Substitutions in a minibinder against a Chamaesiphon four helix bundle protein

The target is a four helix bundle protein from Chamaesiphon.

Target sequence: MYSSTAGVGSSLQRLKRFPDYQHNQLLILAGIEMTIAYELLETRYKIWHSIYWKRSNAATKFAVNKKMEGIAFDAGTSIIEAGRLLDRYYDEYGVDEHDRNNWAEIIRSLISANRWLKEQFGKDCDFKQLTIDL

Starting binder sequence: MKELVRKMMAYINPKDRRMAETLLSALEGRSAKEQKGLLSRFILNMVDIYPELGDRFRDPLNA

Every structure and outcome here is a computed prediction, and none is a laboratory measurement.

1. What does D48R do in the binder's third helix? It outperforms the starting design in silico and becomes the reference, on which further substitutions are made. Asp48 rests against target Arg44 and pairs with Lys67, whereas Arg48 lies against target Ile71 and forms a salt bridge with Asp74. The longer side chain may help by reaching both a nonpolar surface and an opposite charge.

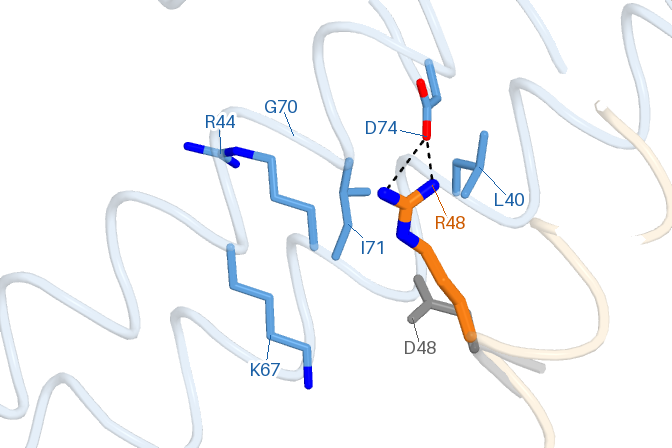
D48R is shown with the old side chain in gray, the new one in orange, and target residues including Lys67, Ile71 and Asp74 in blue. The close-ups each come from a single predicted structure, whose polar contacts are dashed; only those that persist from model to model count as bonds in the text.

2. How does R30M fare in the loop before that helix? It is computed to be strongly unfavorable, and Arg30 stays. Arginine touches target Leu29 but sits near the like charge of Arg88. Although methionine would remove that repulsion, the design has no reliably predicted placement, leaving no contacts to explain the result.

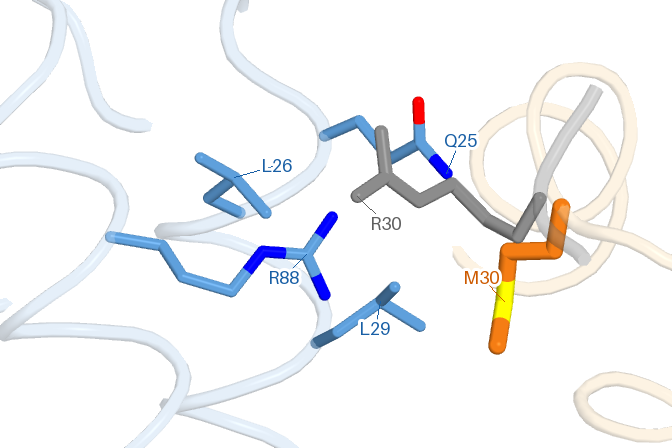
R30M is shown with target Gln25, Leu26, Leu29 and Arg88.

3. What happens with F42I in the third helix? The design underperforms the reference by a wide margin in silico and is dropped. Phe42 only grazes target Ile36, yet with isoleucine the binder's placement becomes uncertain. The ring may support the binder's own fold.

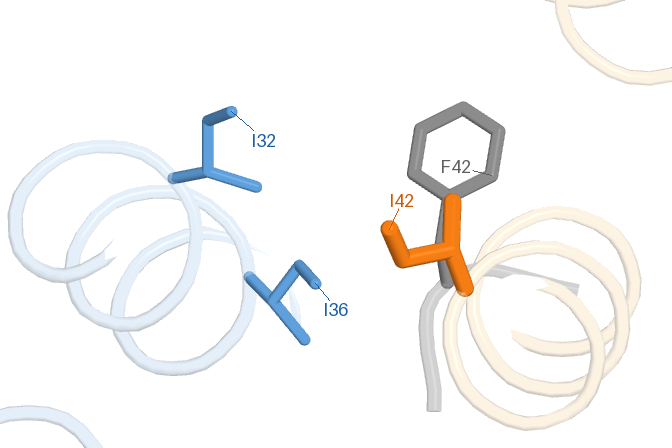
F42I is shown with target Ile32 and Ile36.

4. What comes of L38H, one turn earlier? It is computed to be strongly favorable and gives the new reference. Leu38 lies against target Leu29 and Glu33. His38 keeps the Leu29 contact, reaches Leu85 and hydrogen-bonds to Glu33. A ring that both packs and bonds probably suits this partly charged surface.

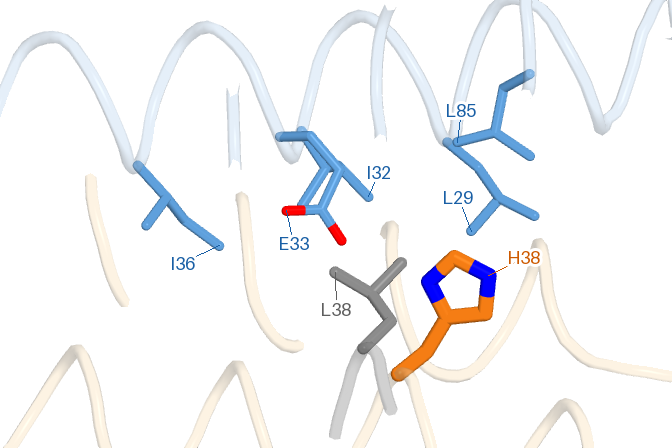
L38H is shown with target residues including Leu29, Glu33 and Leu85.

5. How does F42Y compare? It underperforms in silico, so Phe42 stays. Both rings make only glancing contact with target Ile36, but elsewhere binder Met19 loses Ile36 and binder Ile49 loses Leu40, while other contacts form. The added hydroxyl may disturb nearby packing.

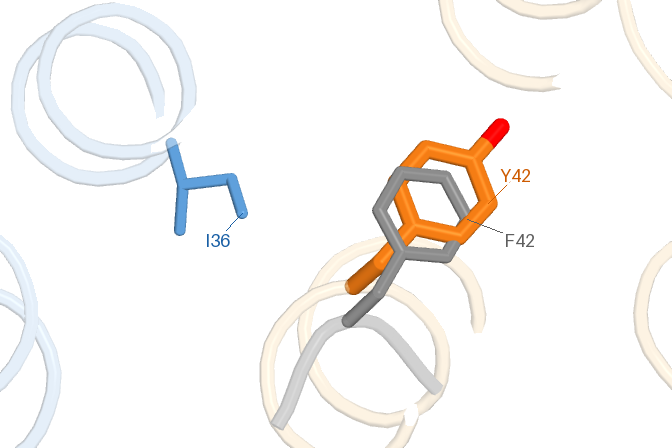
F42Y is shown with target Ile36.

6. What follows from M19R in the second helix together with R48G? The pair is computed to be unfavorable and is not kept. Met19 covers target Ile32, Thr35 and Ile36, which Arg19 trades for a salt bridge to Glu39. Gly48 gives up arginine's bridge to target Asp74 and its contacts with Leu40, Gly70 and Ile71. Either loss could be responsible, as could glycine's tendency to loosen helices.

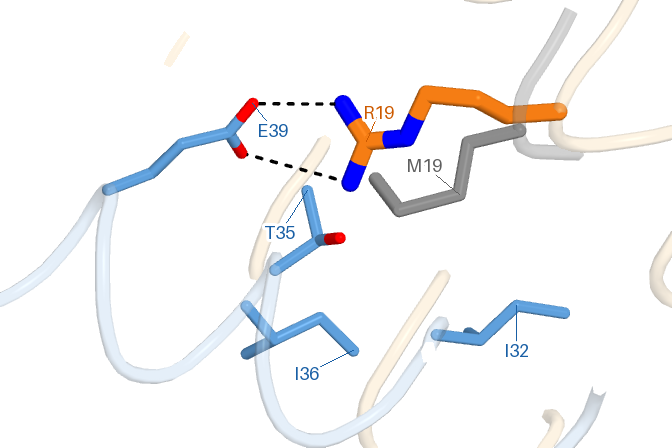
M19R is shown with target Ile32, Thr35, Ile36 and Glu39.

7. What about D16T in the second helix with R30H in the loop? This design greatly underperforms in silico, and the reference stands. Thr16 removes a negative charge near target Glu39 and makes no lasting contact. His30 touches target Leu29 and eases the repulsion with Arg88, but lacks arginine's hydrogen bond to Gln25. That bond may matter here, though the two effects cannot be separated.

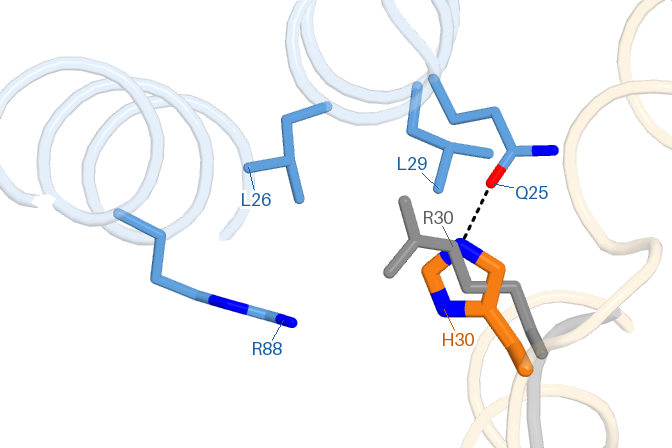
R30H is shown with target Gln25, Leu26, Leu29 and Arg88.

8. What is the effect of R41P in the third helix? Computed to be strongly unfavorable, it is set aside. Arg41 forms salt bridges with target Glu33 and Glu81, while the proline design yields no dependable complex. Proline cannot supply that charge and probably distorts the helix too.

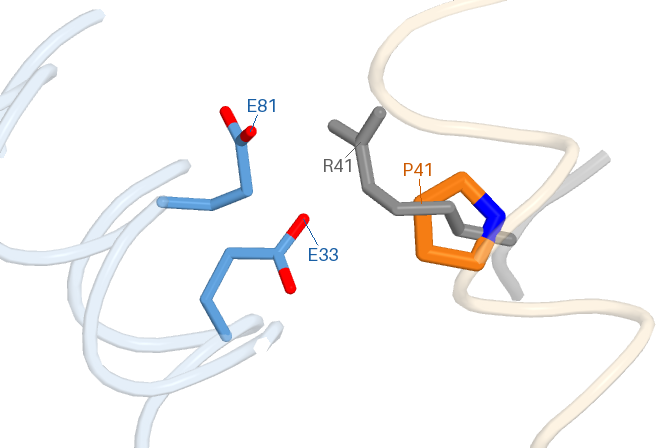
R41P is laid onto the earlier design's pose, with target Glu33 and Glu81.

9. How does L27W fare in the second helix? It underperforms heavily in silico, so Leu27 remains. Leucine sits against target Leu29, whereas tryptophan only brushes Glu33 and Glu81. The binder shifts, moving its Met19 from target Ile32 and Thr35 to Ile28 and Leu29, which suggests that the ring is too bulky for the original fit.

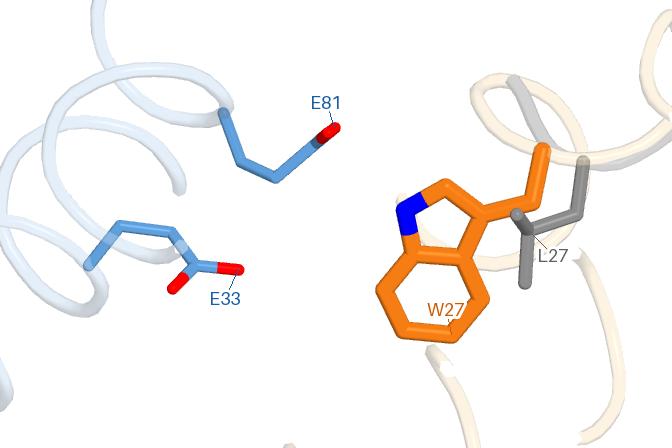
L27W is shown with the old binder laid onto the new pose, beside target Glu33 and Glu81.

10. What does D16A do? It is computed to be unfavorable, and Asp16 is retained. Alanine removes the like charge near target Glu39 but has no stable contact of its own. Binder Met19 loses target Ile36, while binder Ala26 gains Ile28. These small shifts do not clearly explain the outcome.

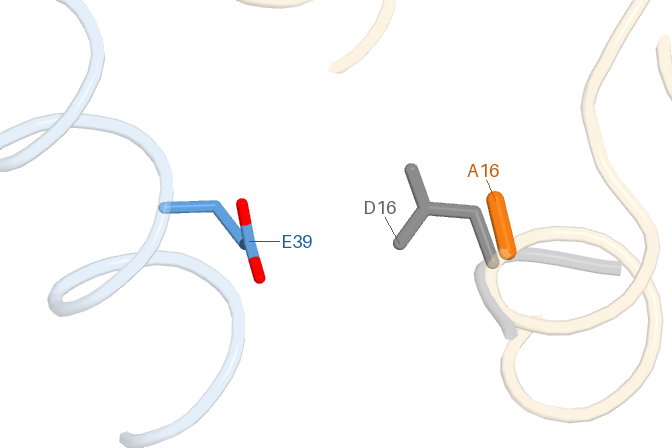
D16A is shown with target Glu39.

11. What happens when L44R and I49K are combined in the third helix? The design outperforms the reference in silico and replaces it. Binder Leu44 has no persistent target contact, but arginine there forms a salt bridge with Asp74. Ile49 touches target Glu39 and Leu40, while Lys49 stays against Glu39 and pairs with its charge. Matching these acids probably helps, although neither substitution can be credited alone.

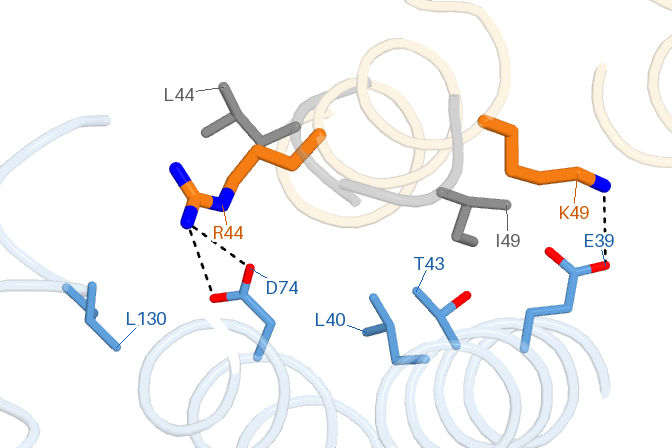
L44R and I49K are shown with target residues including Glu39, Leu40 and Asp74.

12. How does R44K in the binder compare? It comes out about level in silico, and the reference keeps arginine. Lysine preserves the salt bridge to target Asp74 and also lies against that residue, suggesting that either positive side chain serves.

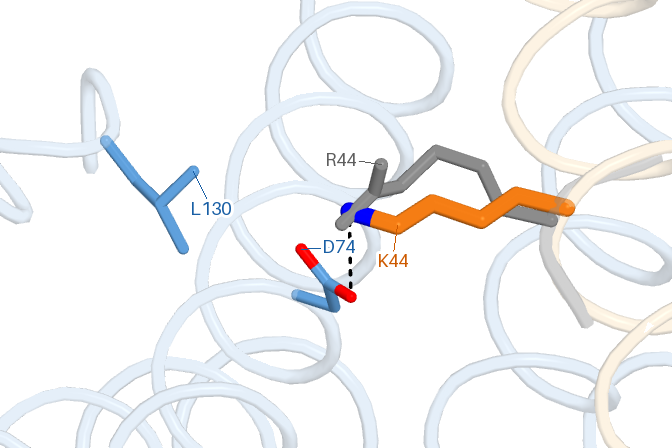
R44K is shown with target Asp74 and Leu130.

13. What do L27A and H38M do together? They are computed to be strongly unfavorable, and neither is carried forward. Ala27 scarcely reaches target Leu29, which leucine covers. Met38 still touches target Leu29 and Glu33 but loses the hydrogen bond to Glu33 and the contact with Glu81. Lost packing, lost bonding or both may be responsible.

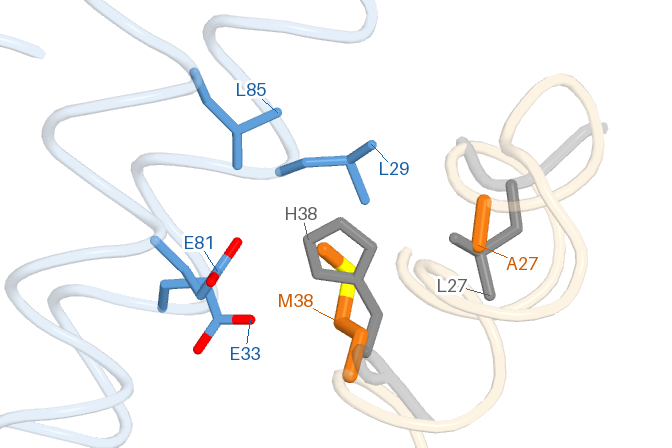
L27A and H38M are shown with target Leu29, Glu33, Glu81 and Leu85.

14. What about S25N in the second helix with K36A in the third? The pair is computed to be roughly neutral, leaving the reference unchanged. Serine and asparagine at position 25 both just skim target Gln25, and neither residue at position 36 steadily engages the target. Both positions appear peripheral.

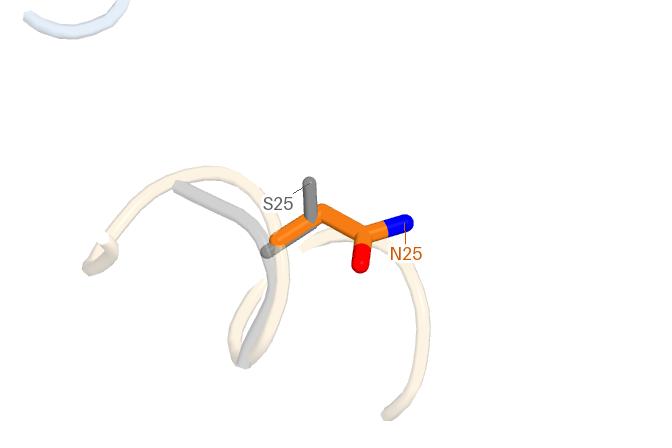
S25N is shown with no target residue close enough to be drawn.

15. How does R30F fare in the loop? It roughly matches the reference in silico and is not adopted. Arg30 now only grazes target Gln25, Leu26 and Leu29. Phenylalanine settles against all three, but this added packing brings no clear predicted benefit.

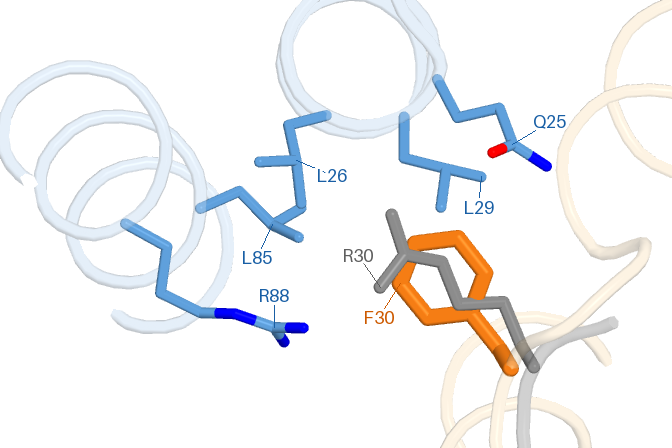
R30F is shown with target residues including Gln25, Leu26 and Leu29.

16. What is the effect of R41H? The computed outcome is about the same, so Arg41 stays. Histidine replaces the salt bridge to target Glu33 with a hydrogen bond, still touches Glu33 and Thr77, and loses Glu81. Binder Arg44 gains a hydrogen bond to target Thr77, which may help offset the loss.

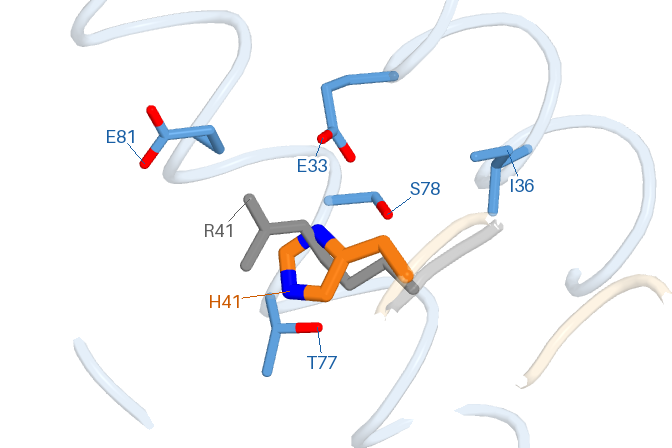
R41H is shown with target residues including Glu33, Thr77 and Glu81.

17. What does R30A do? It performs on a par with the reference in silico, which stays as it is. Arginine's faint contacts with target Gln25, Leu26 and Leu29 shrink to a light touch on Gln25. The long side chain seems dispensable in this background.

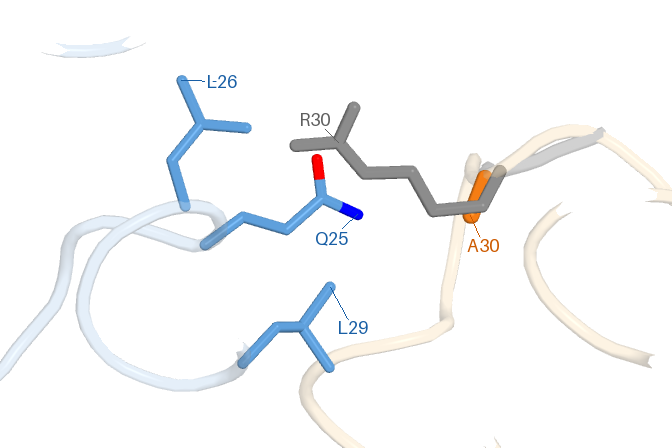
R30A is shown with target Gln25, Leu26 and Leu29.

The best design overall is design 11, which carries L38H, L44R, D48R and I49K and far outperforms the start in silico, with a confidently predicted interface.

Its sequence: MKELVRKMMAYINPKDRRMAETLLSALEGRSAKEQKGHLSRFIRNMVRKYPELGDRFRDPLNA

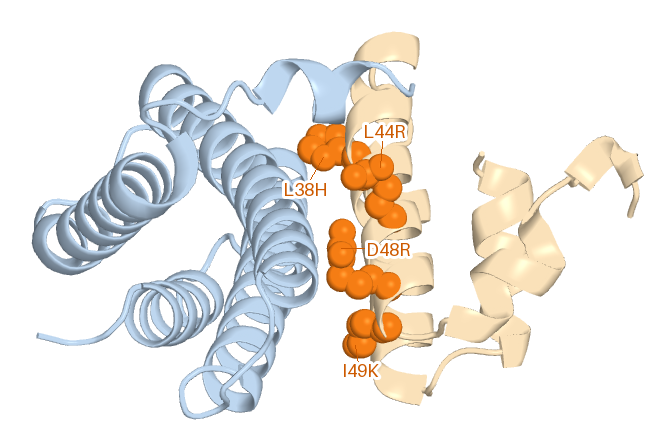
The whole final complex is shown with the target in pale blue, the binder in pale orange, and side chains that differ from the start as orange spheres.

What does this target want from a binder? The predictions favor a nonpolar face on the second helix, with binder Met19, Leu23, Ala26 and Leu27 covering target Ile28, Leu29, Ile32 and Thr35, and the backbone at positions 26 and 28 bonding to target Gln25. On the third helix they favor partners for the target's acids: His38 and either arginine or histidine at 41 for Glu33, arginine or lysine at 44 for Asp74, and Asn45 and Lys49 for Glu39. Phenylalanine is preferred at 42, beside target Ile36, and arginine at 48, which in the final design lies against target Leu40 and Thr43.

The predictions disfavor proline at binder position 41, tryptophan at 27, isoleucine or tyrosine at 42, and alanine at 16, as well as the pairs M19R with R48G, D16T with R30H, and L27A with H38M. Position 30 accepts phenylalanine or alanine in the final background, although methionine fares poorly in an earlier one, so tolerance seen in one design should not be assumed in another.